# Designing a minibinder for dynein light chain

How can a small protein grip the edge of a beta sheet, where backbone groups need hydrogen-bond partners, greasy side chains need cover, and a neighbouring helix carries charges? Dynein light chain poses this problem to a 92-residue minibinder. All structures and binding effects here come from computation rather than measurement.

Target: MQQDAIDTATAAMEKHNVEKDIAAYIKQDFDRRFGTTWHVIVGRNFGSYVTHETRHFIYFYLGQMAFLIFKSG

Starting binder: MEKTETVELPNGRELTVTVTKVTITDDNGNEVTVYRVRIQFDNGTSFEIDVGEGPVFIAAGDVVIVASPEKKKITLYFDDSDSEPKVTVKLE

Modelled complex:
């Protein structure tokens, strides 16, 4: 699943120049492929504190851009 | 500083955003001030992220939240194609 997240994030970055659209692309792809509901956070300078329902948690960097992908529920 | 906003989404569900300005110790032992953003859903689930200088882009549900401490605001878009935010929360 982490490799799927990396592949999707890479494709999103190739398709979109705006980080807002990158986050939405990944979330929509994961919802479609792995069921609802996923949350995606993209940024360069954030700390992650997930305090509820963290069973599907994926965190990685592509360059200086950090990606946090997890399923709510 | 603590600021809470409840936002009604187009599907009738609610999202609560809470921003708290906190001082934390980074990996080098330095104190840094961050904005702790808590996103709470009406189904009882929630998560928190600490945002330094931003921006940080959060895709949750059918909305995108942009935490921009450098612009002293948090904005919320109801569609990934929207050019203008639907809700703006000022951080001061």
């Amino acid at each position: 699943m982490q490799q799927d997240a990396i592949d999707t994030a890479t494709a999103a970055m190739e398709k979109h120049n705006v980080e807002k659209d990158i986050a939405a692309y990944i979330k929509q792809d994961f919802d479609r492929r792995f069921g609802t509901t996923w949350h995606v956070i993209v940024g360069r300078n954030f700390g992650s504190y997930v305090t509820h329902e963290t069973r599907h948690f994926i965190y990685f960097y592509l360059g200086q851009m950090a990606f946090l992908i997890f399923k709510s529920g | 500083m603590e600021k809470t906003e409840t936002v009604e989404l187009p599907n009738g569900r609610e999202l609560t955003v809470t921003v708290t300005k906190v001082t934390i110790t980074d990996d080098n032992g330095n104190e840094v001030t961050v904005y702790r953003v808590r996103i709470q859903f009406d189904n009882g689930t929630s998560f928190e992220i600490d945002v330094g200088e931003g921006p940080v882009f959060i895709a949750a549900g059918d909305v995108v939240i942009v935490a921009s401490p450098e612009k002293k605001k948090i904005t919320l878009y109801f569609d990934d194609s929207d050019s203008e935010p639907k809700v703006t929360v000022k951080l001061e």

Every swap is made in the binder. Each mutant is built from and compared with the baseline, the best design so far.

## 1. Positions 48 and 60

Q: With glutamine in place of Glu48 and threonine in place of Ala60, is the mutant predicted to bind better or worse than the baseline?

A: Better, and both swaps carry forward. Gln48 keeps its backbone hydrogen bond to target Tyr49 and now also rests against it. Thr60, whose side chain offers a hydroxyl, adds a hydrogen bond to target His39. Either could explain the gain.

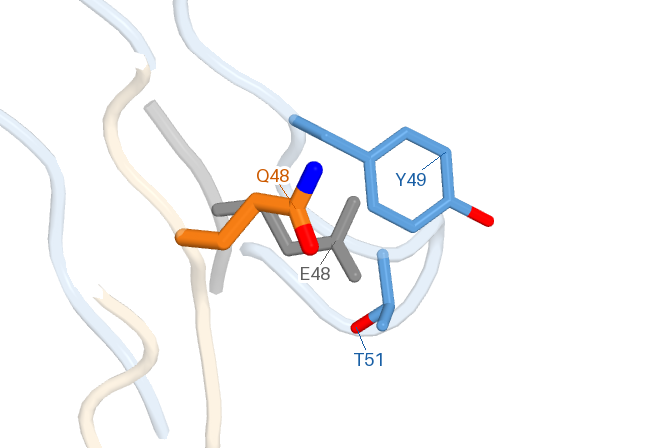
Glutamine in place of Glu48 near target Tyr49 and Thr51, with the old side chain gray, the new orange and target residues blue. Dashes in these pictures mark polar contacts in a single prediction; the text counts only contacts that most of the models share.

## 2. Positions 49, 58 and 64

Q: Does valine in place of both Ile49 and Ile58, with leucine in place of Val64, tighten the predicted hold?

A: Seemingly not; it loosens greatly, and the baseline stands. Both isoleucines touch target Ile41, so shortening them together may leave a hydrophobic gap. The mutant cannot be placed reliably, leaving the cause uncertain.

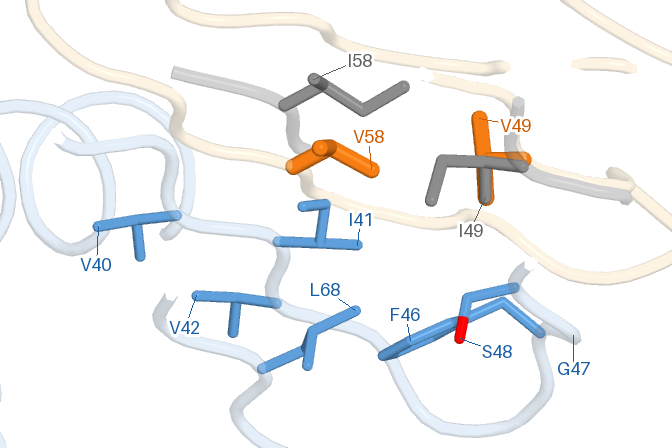
Valine in place of Ile49 and Ile58, overlaid on the earlier pose near target Ile41 and Phe46.

## 3. Positions 47, 57 and 64

Q: Can isoleucine in place of Phe47, tyrosine in place of Phe57 and proline in place of Val64 beat the baseline?

A: No, the mutant is predicted to fall short and is dropped. Phe47 spans target His39, Val50 and Phe70, whereas isoleucine reaches only Phe70. The other two positions keep their contacts, though proline could strain its strand.

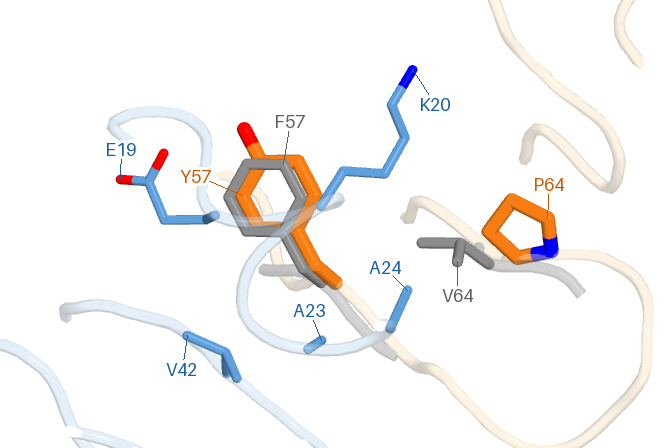
Tyrosine in place of Phe57 and proline in place of Val64, near target Glu19 and Lys20.

## 4. Positions 1, 54 and 57

Q: Is binding worse with glycine in place of Met1, glutamate in place of Gly54 and tyrosine in place of Phe57?

A: No, it is predicted to be better, and this becomes the baseline. Glu54 reaches target Arg44, a plausible charge pairing. Tyr57 retains target Glu19 and Lys20 and adds packing to its backbone bond with Val42. Gly1 makes no lasting contact.

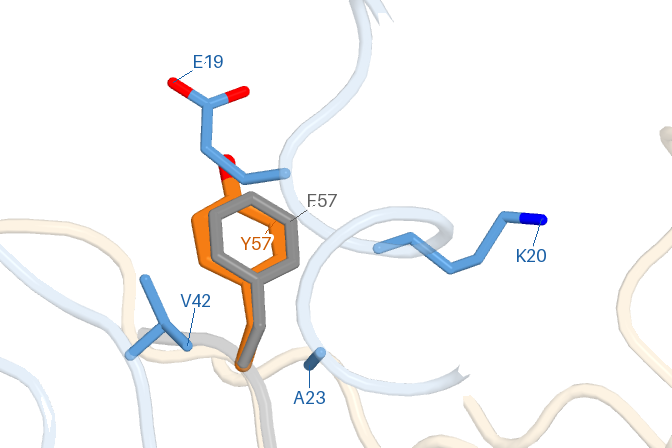
Tyrosine in place of Phe57 beside target Glu19, Lys20 and Val42.

## 5. Positions 57 and 62

Q: Does leucine in place of both Tyr57 and Asp62 favour binding?

A: It strongly disfavours predicted binding, so neither swap stays. Leu57 keeps the backbone bond to target Val42 but loses the packing, suggesting that tyrosine fills this space better. Leu62 gives up aspartate's faint contact with target Lys27.

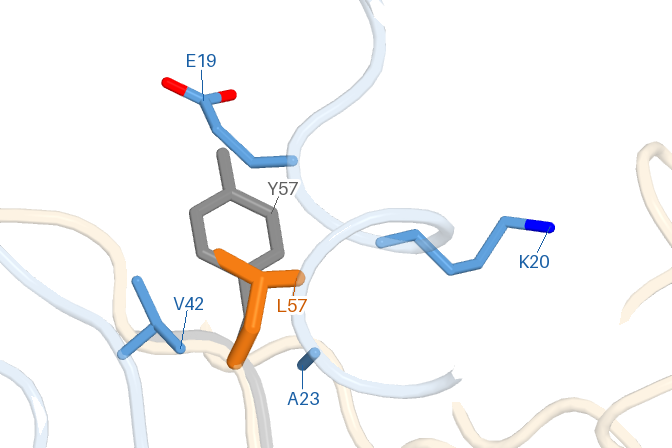
Leucine in place of Tyr57 beside target Glu19, Lys20 and Val42.

## 6. Positions 61 and 88

Q: What follows from tyrosine in place of Gly61 and isoleucine in place of Thr88?

A: Probably stronger engagement in the model, and both swaps join the baseline. Gly61 only grazes target Lys27, while tyrosine lies against target Thr37 and His39. That added surface is the likelier explanation, since Ile88 has no steady partner on the target.

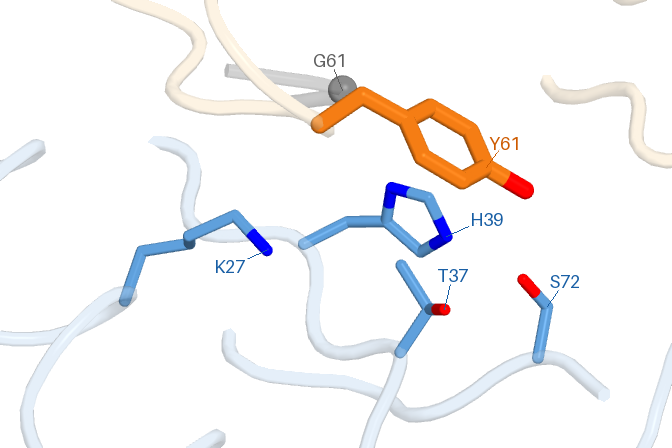
Tyrosine in place of Gly61 near target Thr37 and His39.

## 7. Positions 59 and 64

Q: With aspartate in place of Ala59 and threonine in place of Val64, would the mutant bind the target better or worse than the baseline?

A: Worse, by prediction; the baseline holds. Ala59 sits against target Ala23 and Lys27. Aspartate also reaches Ala24, perhaps crowding the helix or burying a charge. Thr64 still touches target Lys20, but Tyr57 loses its packing against target Val42.

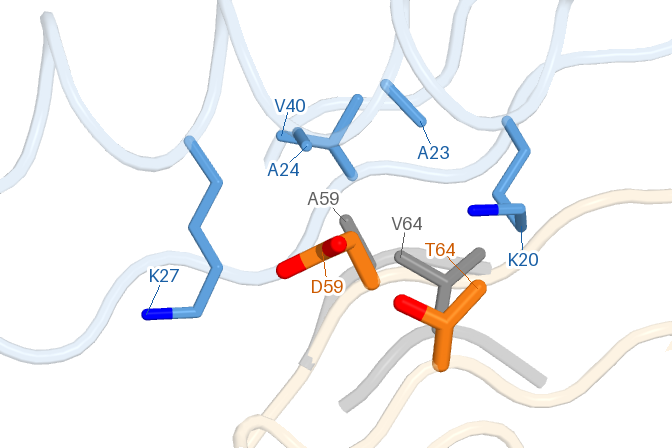
Aspartate in place of Ala59 and threonine in place of Val64, near target Lys20, Ala23 and Lys27.

## 8. Positions 47 and 48

Q: Do tyrosine in place of Phe47 and arginine in place of Gln48 tighten the hold?

A: Seemingly not; the predicted grip stays similar, and the baseline remains. Tyr47 preserves the ring's contacts and hydrogen-bonds to target His39, while Arg48 leans on target Tyr49. The new contacts may merely repay the cost of shedding water.

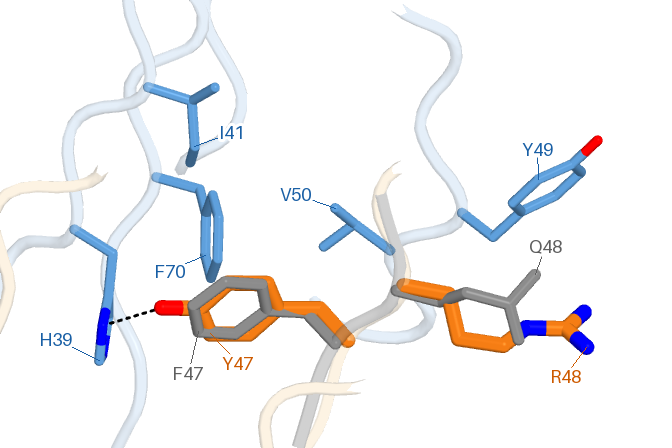
Tyrosine in place of Phe47 and arginine in place of Gln48, near target His39, Tyr49 and Phe70.

## 9. Positions 54, 56 and 59

Q: Can the mutant with lysine in place of Glu54, alanine in place of Val56 and valine in place of Ala59 out-bind the baseline?

A: No, it is predicted to fall far short, and all three swaps are discarded. Lys54 brings like charge to target Arg44, Ala56 offers target Phe46 less surface, and Val59 adds bulk by target Ala24. Binder Ile49 also loses target Ile41 and Ser48, and Asp50 stops resting against target Gly47. Any of these swaps could contribute.

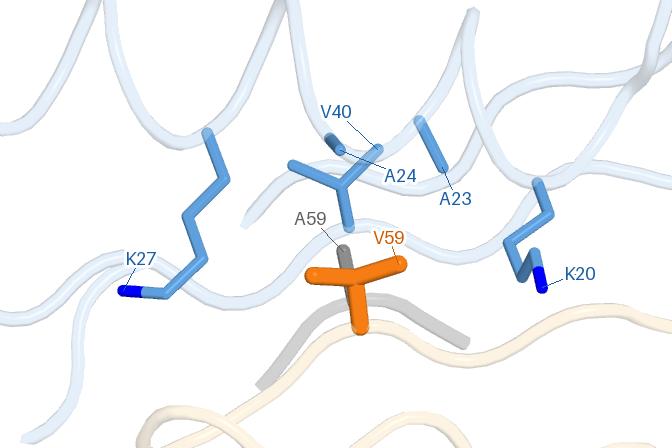
Valine in place of Ala59 near target Ala23, Ala24 and Lys27.

## 10. Positions 49 and 52

Q: Is binding worse with valine in place of Ile49 and proline in place of Gly52?

A: Yes, far worse by prediction, so the baseline stays. No dependable bound arrangement emerges. Gly52 lies in a loop brushing target Asn45, and rigid proline may forbid a bend that glycine allows. Valine's share cannot be separated here.

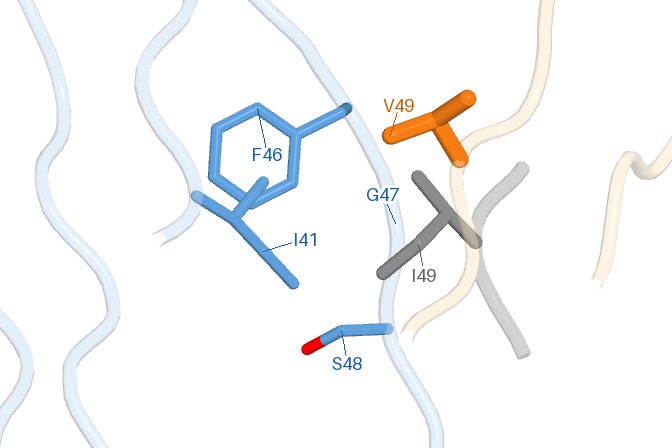
Valine in place of Ile49, overlaid on the earlier pose near target Ile41, Phe46 and Ser48.

## 11. Positions 50, 57 and 77

Q: Do glutamine in place of Asp50, leucine in place of Tyr57 and histidine in place of Tyr77 favour binding?

A: They heavily disfavour predicted binding and are dropped. In the baseline, Asp50 pairs with the backbone of target Gly47, and both tyrosines touch target Lys20. The mutant's placement is too uncertain to interpret, though Leu57 again accompanies a large loss.

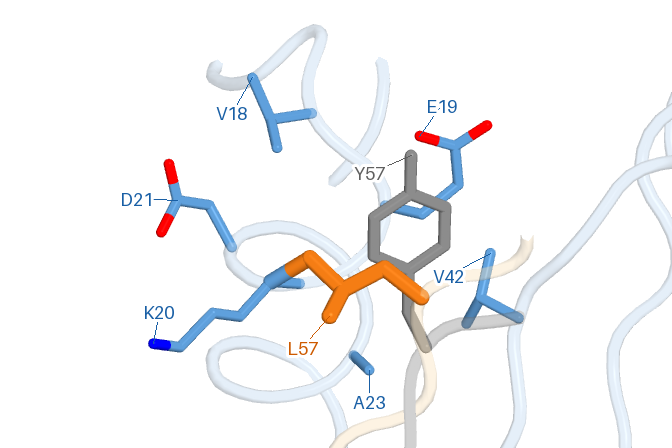
Leucine in place of Tyr57 near target Glu19, Lys20 and Val42.

## 12. Positions 50 and 58

Q: What follows from asparagine in place of Asp50 and methionine in place of Ile58?

A: Weaker engagement is expected, leaving the baseline unchanged. Asn50 keeps the backbone bond to target Gly47 without packing there. Met58 still meets target Ile41, but binder Ile49 no longer does. Both swaps remove features, a charge and a branch, that may help seat these strands.

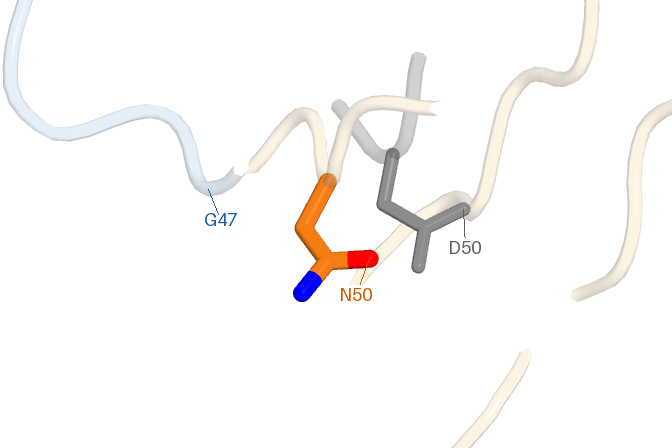
Asparagine in place of Asp50 beside target Gly47.

## 13. Positions 49, 54 and 77

Q: Would the mutant with valine in place of Ile49, aspartate in place of Glu54 and glutamate in place of Tyr77 bind better or worse than the baseline?

A: Worse in the model, so none of the swaps carries forward. Val49 keeps target Phe46 but loses Ile41 and Ser48, and Asp54 still touches target Arg44. Glu77 abandons target Lys20 despite their opposite charges, hinting that the ring's packing matters. A new salt bridge from binder Asp79 to that lysine does not compensate.

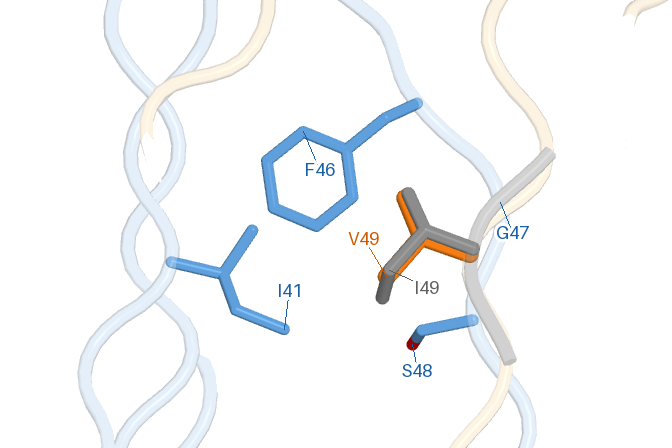
Valine in place of Ile49 near target Ile41, Phe46 and Ser48.

## 14. Positions 4 and 49

Q: Does valine in place of both Thr4 and Ile49 tighten the hold?

A: Seemingly yes; predicted binding improves, giving a new baseline. The contacts do not explain this: Val4 has no steady target partner, and Val49 again keeps only target Phe46. The earlier losses involving Val49 may therefore owe more to its companion swaps.

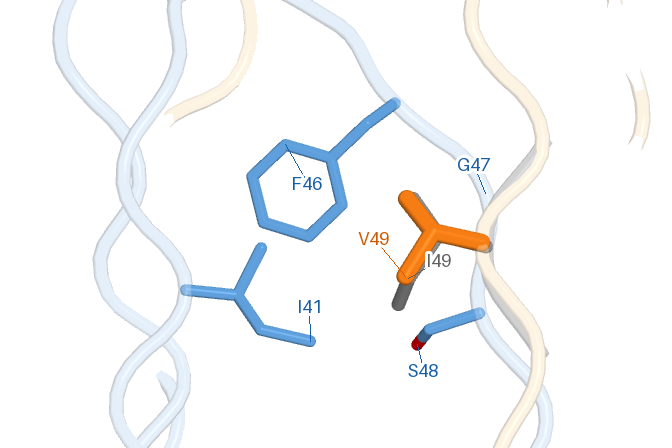
Valine in place of Ile49 beside target Ile41, Phe46 and Ser48.

## 15. Positions 54, 55 and 77

Q: Can alanine in place of Glu54, asparagine in place of Pro55 and isoleucine in place of Tyr77 beat the baseline?

A: No, the mutant is predicted to trail badly and is set aside. Ala54 loses target Arg44, and Ile77 loses target Lys20. Asn55 skims the target as proline does, but may loosen the loop.

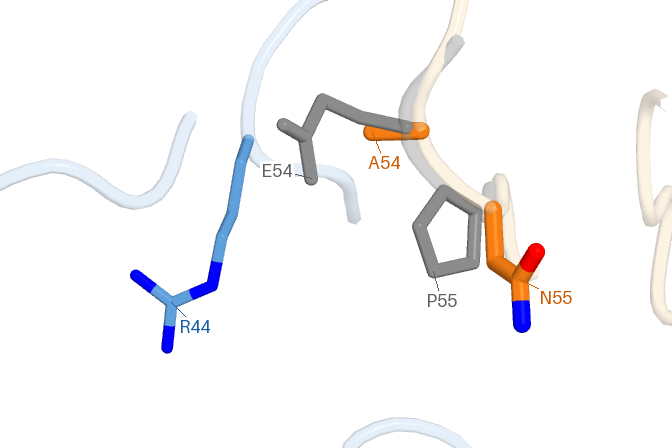
Alanine in place of Glu54 and asparagine in place of Pro55, near target Arg44.

## 16. Positions 22 and 24

Q: Is binding worse with alanine in place of Val22 and valine in place of Ile24?

A: No, it is predicted to be about equivalent, and the baseline stays. Neither position steadily touches the target before or after, which may explain why trimming them matters little.

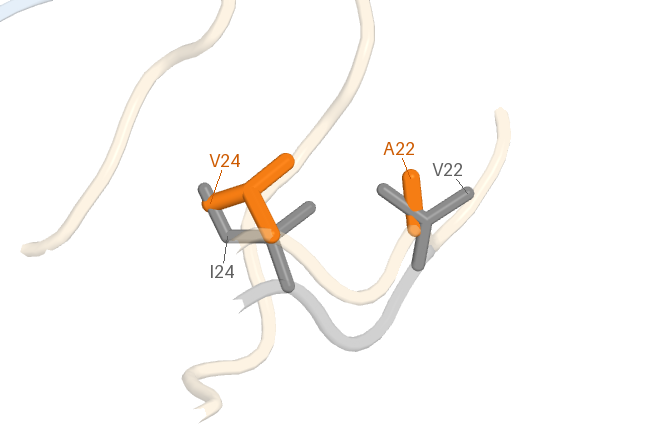
Alanine in place of Val22 and valine in place of Ile24, with no target residue close enough to draw.

## What this target wants

Mutant 14 is the best overall, with far better predicted binding than the start and a confidently modelled interface.

Final binder: GEKVETVELPNGRELTVTVTKVTITDDNGNEVTVYRVRIQFDNGTSFQVDVGEEPVYIATYDVVIVASPEKKKITLYFDDSDSEPKVIVKLE

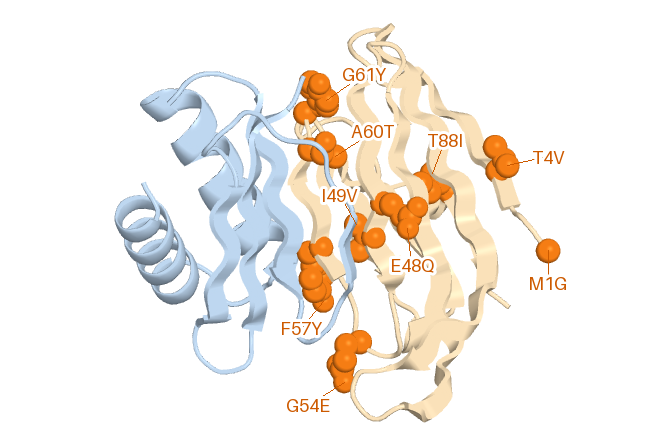
The final complex, with the target pale blue, the binder pale orange and changed side chains as orange spheres.

The predictions favour two binder strands bonded to the target's backbone: positions 48 and 50 to target Tyr49 and Gly47, and 57 and 59 to target Val42 and Val40. Hydrophobic Phe47, Val49, Val56 and Ile58 cover target Ile41, Phe46, Val50 and Phe70.

Since swaps come in groups, individual preferences are inferences. They point to rings at binder positions 47, 57 and 77, small alanine at 59, an acid at 54 facing target Arg44, and Thr60 and Tyr61 against target His39. Predicted losses argue against leucine at 57, larger residues at 59, proline at 52, and removing either the acid at 54 or the tyrosine at 77.